Designing a nanobody against ribosomal protein S8

The target is the 30S ribosomal protein S8 from an unclassified Candidatus Micrarchaeota archaeon, possibly just one domain of it. The site spans a helix, neighboring strands and several loops.

Target sequence: MADLFADMLNVVKTSERANKRECFVRRSALILLVLKLLQENNYVGDIEIVDESKGGKVKVALLSRINDCSVIKPRMSVKVTAWPEYESLYLPAPTVGLLIVSTPAGVITNRAAREKKIGGRLLAYVY

Starting nanobody: QVQLQESGGGLVQAGGSLRLSCAASGRTDGILVMGWFRQAPGKEREFVAAVGWLGGGTYNADSVKGRFTISRDNAKNTVSLQMNSLKPEDTAVYYCAAEYFDDDSGELIDYWGQGTQVTVSS

Modelled complex:
Amino acid sequence: MADLFADMLNVVKTSERANKRECFVRRSALILLVLKLLQENNYVGDIEIVDESKGGKVKVALLSRINDCSVIKPRMSVKVTAWPEYESLYLPAPTVGLLIVSTPAGVITNRAAREKKIGGRLLAYVY
Amino acid sequence: QVQLQESGGGLVQAGGSLRLSCAASGRTDGILVMGWFRQAPGKEREFVAAVGWLGGGTYNADSVKGRFTISRDNAKNTVSLQMNSLKPEDTAVYYCAAEYFDDDSGELIDYWGQGTQVTVSS
């Protein structure tokens, strides 16, 4: 697999569905930033870099708070006025879940992007 | 098609500071994240710090928290690593890395710089 980010989200999703208390994913800079964002939004628990060999692994504590998560492909640019449309496309209800987006303010949530009144490029959804 | 060039490495006494810079060129519009990794002789390459390409949140490895700060200069397409309170254990080749999303193939691609040597003398 060349797409470590997609693999990470799949491992988190399947581990949550198996009721595991933790999972291990490959390390990358993007994965770490996204996991931190998920932690800040109470979707995952502690994040620990373990085993630096062969690119390293990250241990993620699972909180049983993720029903589904996946990358969004193709990566689409969303103007600030279109957030409600794209949120309804990927999330099950208003105020449920979040979109992970790349913006001029960094890799942030759709809620933060709306608050800052900026658009962004869709990376993933989580709910 | 992304090129990364590190600068700022060198020899410094323990307790000192250095600032590394990484300039990105080429097709930079697909870059999502940039970071720093390091490799000491005889050891595996380890993660140091990461920041979103357009700014925002950062992540620092536990071994460098409180001492290293990663930051981004949007105007110059550069990412910097301010390294303070350097220890001999920080001696390594420091590599800049970028994670790039290629719209054509749909894949994430890692780009690496050539590395810059940091040597911390006791």

Both chains are numbered sequentially, not by an antibody scheme. Nothing here is measured: every structure and every effect on binding is a model's prediction. Each candidate is compared with the reference, the best design so far, from which it is made.

1. What does G30H + Y59F do? The candidate is predicted to bind worse. In CDR2, F59 keeps the tyrosine's contacts with target L32 and K36 and adds target I47 and I49. In CDR1, H30 only brushes target R121, where glycine grazed target R75 too. Binder D103 loses its salt bridge to that R75, which may outweigh the added nonpolar contact.

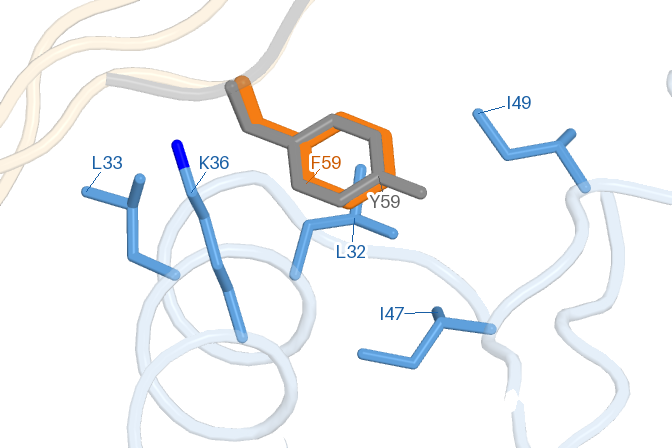
Y59F beside target L32, K36, I47 and I49, with the old side chain gray, the new one orange and target residues blue. In every panel, a dashed line is a polar contact in that particular model; the text follows the consensus of the predictions, so the two can differ.

2. How does G57F + G106S fare? It underperforms badly in silico, and the model cannot place it reliably. In the reference, CDR2's G57 skims target L33, and the backbone of CDR3's G106 hydrogen-bonds to target K73. Replacing glycine restricts a loop's shapes, but either mutation could be responsible.

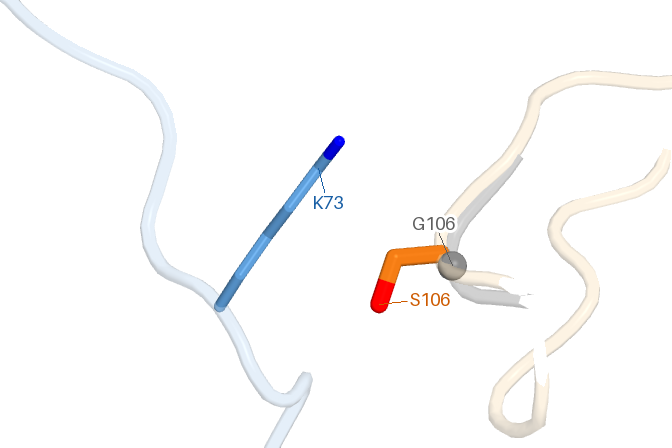
G106S near target K73, laid onto the reference pose.

3. What happens with V33Y + L54I? Predicted affinity is far lower, with no dependable binding mode. CDR1's V33 normally sits against target A29, L30 and L33, where a tyrosine may be too large. In CDR2, isoleucine also moves a branch closer to the backbone than in L54, which rests on target T103 and P104.

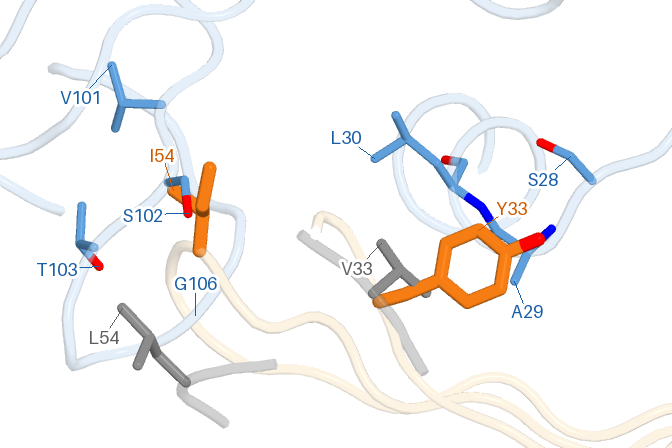
V33Y + L54I laid onto the reference pose, near target A29, L30, T103 and G106.

4. What about G56H + Y59W, both in CDR2? This pair is much less likely to bind, by the model, and its position is uncertain. Binder G56 lies lightly against target A105 and G106, while Y59 leans on target L32 and K36. Both replacements add bulk, so crowding is plausible.

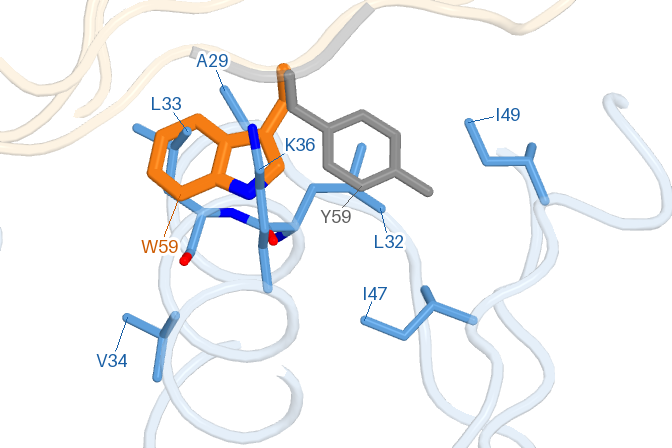
Y59W laid onto the reference pose, among target L32, K36, I47 and I49.

5. Where does L54G + E107V lead? The candidate is expected to be a stronger binder and becomes the reference. CDR2 gives up the leucine's contact with target T103 and P104, leaving glycine to skim the loop from T103 to G106. In CDR3, a faint touch on target A2 becomes one on target M1. These contacts do not explain the gain; a freer CDR2 backbone or the removal of a charge might.

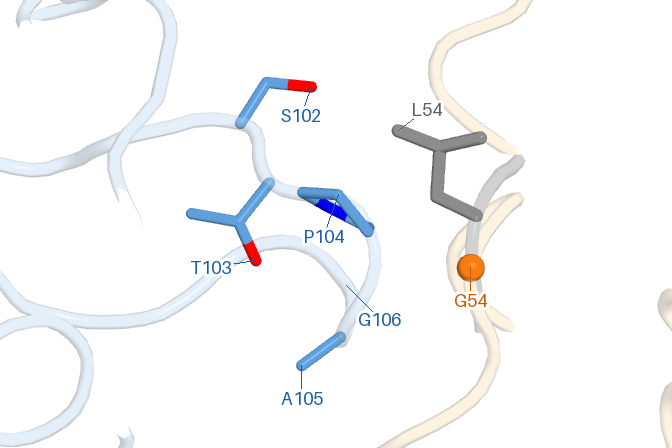
L54G beside the target loop from S102 to G106.

6. What is the effect of A50E + G57S? It is predicted to bind far worse, and no reliable arrangement emerges. CDR2's small A50 lies against target A29, where a glutamate would probably bury a charge in little space. The serine, replacing a glycine near target L33, could also contribute.

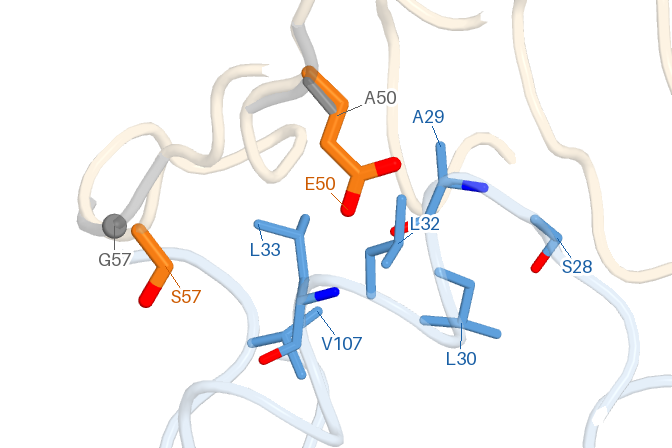
A50E + G57S laid onto the reference pose, near target A29, L32 and L33.

7. How does G52D + G57L compare? It outperforms the reference in silico and takes its place. Both CDR2 glycines only grazed target L33. Now D52 lies against target G106 and V107 and hydrogen-bonds to the latter's backbone, while L57 covers target L33 and K36. Binder Y59 also gains a hydrogen bond to the backbone of target I47. Both new side chains seem to fill unused space, though their shares cannot be separated.

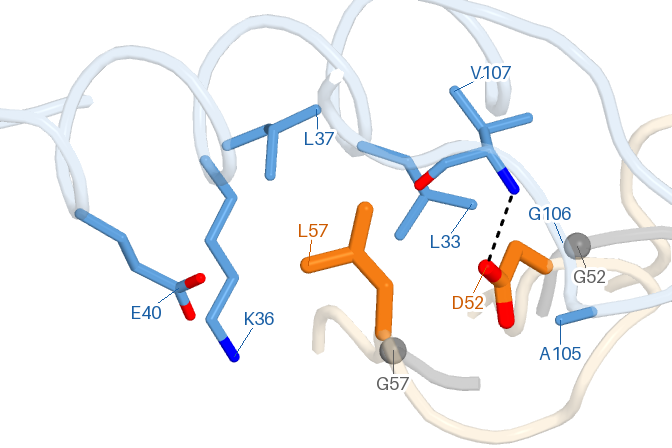
G57L + G52D with target L33, K36, G106 and V107.

8. What follows from L57R + D110S? Predicted affinity is higher, and both mutations carry forward into the new reference. R57 trades the leucine's nonpolar contacts for a salt bridge with target E40, despite sitting near the like charge of target K36. Binder G55 gains a backbone hydrogen bond with target A105, while Y59 loses its bond to target I47. CDR3 position 110 makes no lasting contact either way, so the salt bridge is the likelier cause, though it is not tested alone.

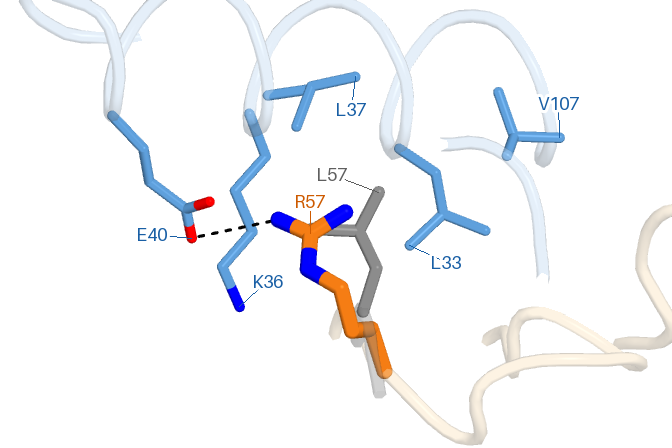
L57R with target L33, K36 and E40.

9. What does R57S + F101Y bring? The candidate is expected to be a weaker binder. Serine gives up the salt bridge to target E40 and merely grazes target L33. In CDR3, Y101 keeps the phenylalanine's contacts with target R75 and L123 but loses target F5 and L30, perhaps because a hydroxyl suits that nonpolar patch poorly. New salt bridges from binder D103 to target R75 and R121 apparently do not compensate.

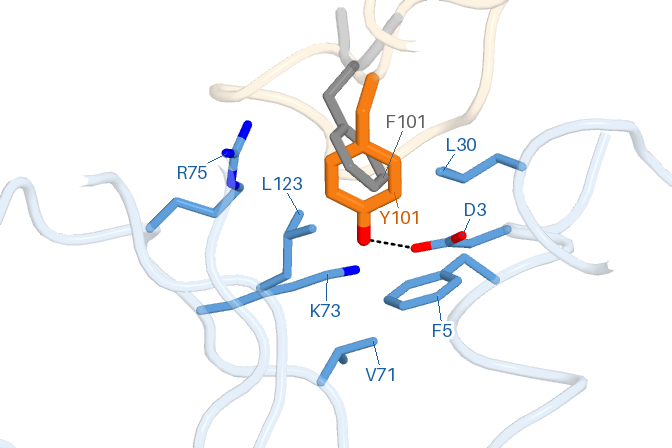
F101Y among target F5, L30, R75 and L123.

10. How does the model judge L32Q + G54V? The pair underperforms in silico. CDR1's Q32 swaps nonpolar contact with target L30 for a hydrogen bond to target S102. V54 presses on target P104, which glycine only skimmed, but the backbone bond between binder G55 and target A105 disappears. A side chain at 54 may disturb this CDR2 turn.

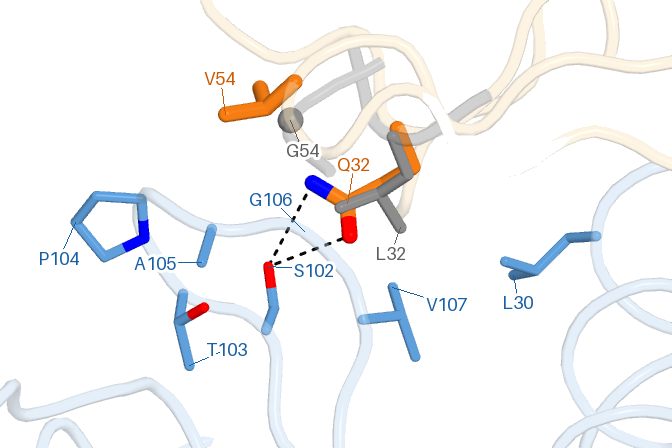
G54V + L32Q near target L30, S102, P104 and A105.

11. What comes of L32I + D52E? Predicted affinity is much lower, and the model finds no trustworthy fit. Both mutations are chemically conservative, but geometry matters too. The longer glutamate may overshoot the backbone of target V107, which D52 hydrogen-bonds to, and isoleucine may meet target L30 differently from leucine.

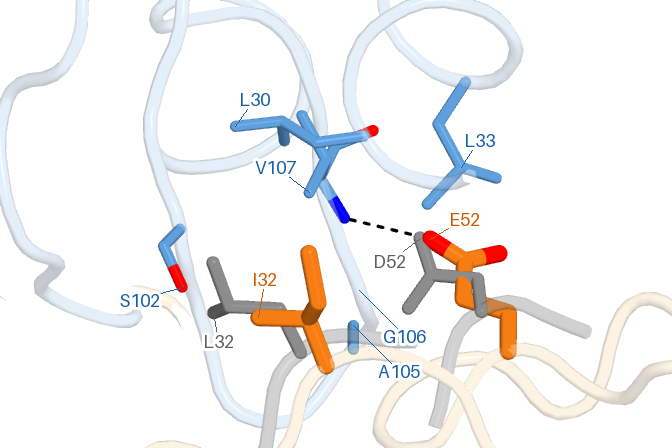
D52E + L32I near target L30, G106 and V107.

12. What does G54P + L108E change? The candidate is less likely to bind, by the model. P54 contacts target P104 and G106, yet binder G55 loses its bond to target A105, as it does with valine at 54. CDR3's E108 keeps the leucine's contact with target L30 and adds a hydrogen bond to target S28, but a charge beside that nonpolar residue may be costly.

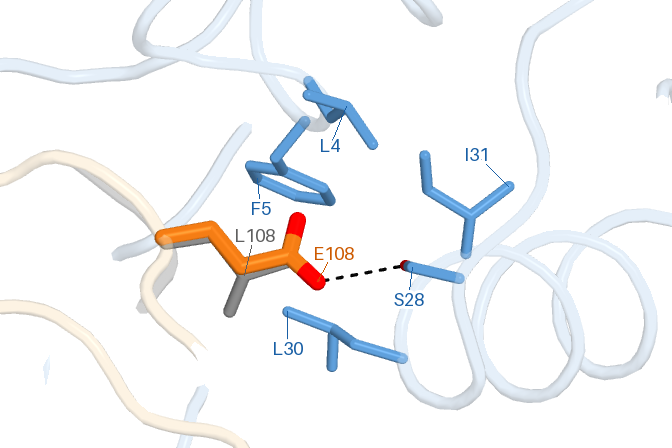
L108E beside target F5, S28 and L30.

13. How does G54I + E99Y turn out? It is expected to be a far weaker binder, with no settled position on the target. In the reference, CDR3's E99 hydrogen-bonds to target S28 and to the backbone of target A29 and L30. A carboxylate suits the exposed backbone amides at the start of a helix, and tyrosine is unlikely to match it. Isoleucine at 54 may add strain next to target P104.

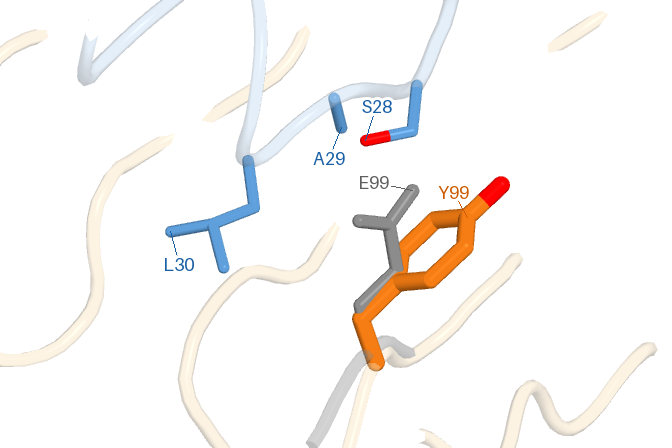
E99Y laid onto the reference pose, by target S28, A29 and L30.

14. What about G106D + L108F, both in CDR3? The candidate is predicted to bind worse. D106 replaces a backbone hydrogen bond to target R75 with a salt bridge, and F108 extends from target L30 to target F5 and R75. Meanwhile binder F101 loses target F5 and L30, and framework F47 loses target A29. The new ring seems to displace existing contacts more than add to them.

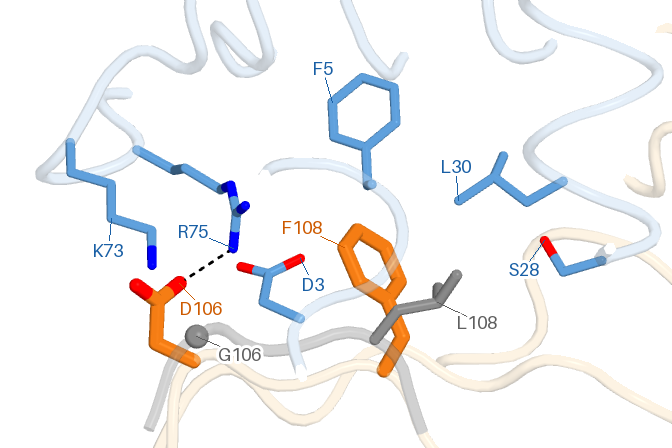
L108F + G106D with target F5, L30 and R75.

15. What results from F101D + V107F? Predicted affinity is lower. D101 forms salt bridges with target R75 and R121 but gives up the ring's contacts with target F5, L30 and L123. F107 meets target M1 and D3, just as valine does, and binder E99 loses its bond to target S28. Charge pairing appears a poor substitute for nonpolar coverage here.

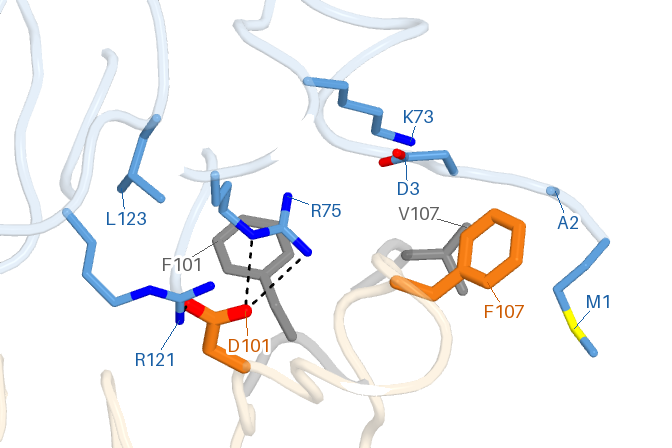
F101D + V107F near target M1, D3, R75, R121 and L123.

16. How does A50N + E99T perform? It is much less likely to bind, by the model, which cannot orient it with confidence. Threonine is probably too short to reproduce E99's hydrogen bonds to target S28, A29 and L30, while asparagine puts a larger, polar group where A50 meets target A29. Either could account for the loss.

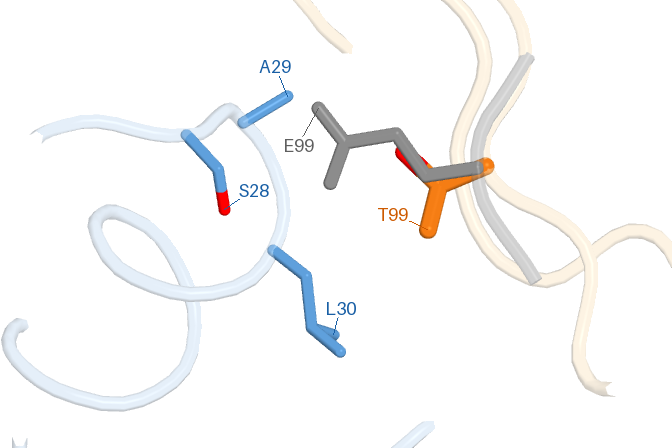
E99T laid onto the reference pose, by target S28, A29 and L30.

The best design overall is candidate 8, which differs from the start by G52D + L54G + G57R + E107V + D110S. It is predicted to bind far better than the starting nanobody, and its modelled interface is confident.

Final sequence: QVQLQESGGGLVQAGGSLRLSCAASGRTDGILVMGWFRQAPGKEREFVAAVDWGGGRTYNADSVKGRFTISRDNAKNTVSLQMNSLKPEDTAVYYCAAEYFDDDSGVLISYWGQGTQVTVSS

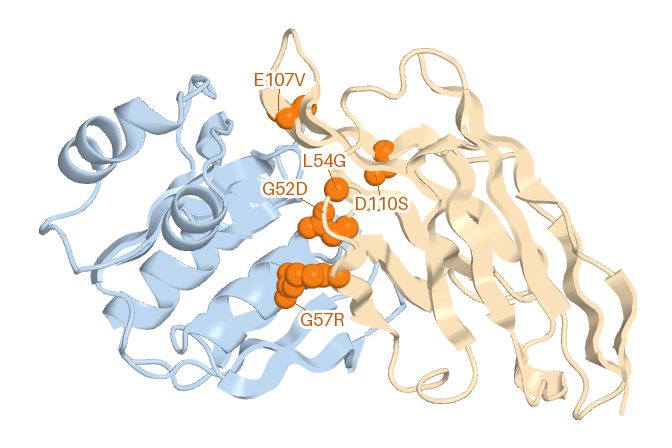
The final complex, with the target pale blue, the binder pale orange and side chains that differ from the start as orange spheres.

What does this target want from a binder? Every candidate pairs two mutations, so these preferences are inferences. The predictions favor nonpolar cover for the target helix around A29, L30, L32 and L33: a small A50, compact V33, leucines at binder 32 and 108, and aromatic F47 and Y59. They favor E99 to hydrogen-bond at the start of that helix, and F101 to span target F5, L30, R75 and L123.

In CDR2, the predictions favor a short aspartate at 52 for the backbone of target V107, glycine at 54 beside target P104 and A105, and a long arginine at 57 to reach target E40. In CDR3, binder G106 offers its backbone to target R75, and binder V107 rests against the target's N-terminus.

The predictions argue against larger or polar residues at binder 33 and 50, replacing E99, lengthening D52, and putting a branched residue or proline at 54. They also discourage trading established nonpolar contacts for salt bridges to target R75 and R121.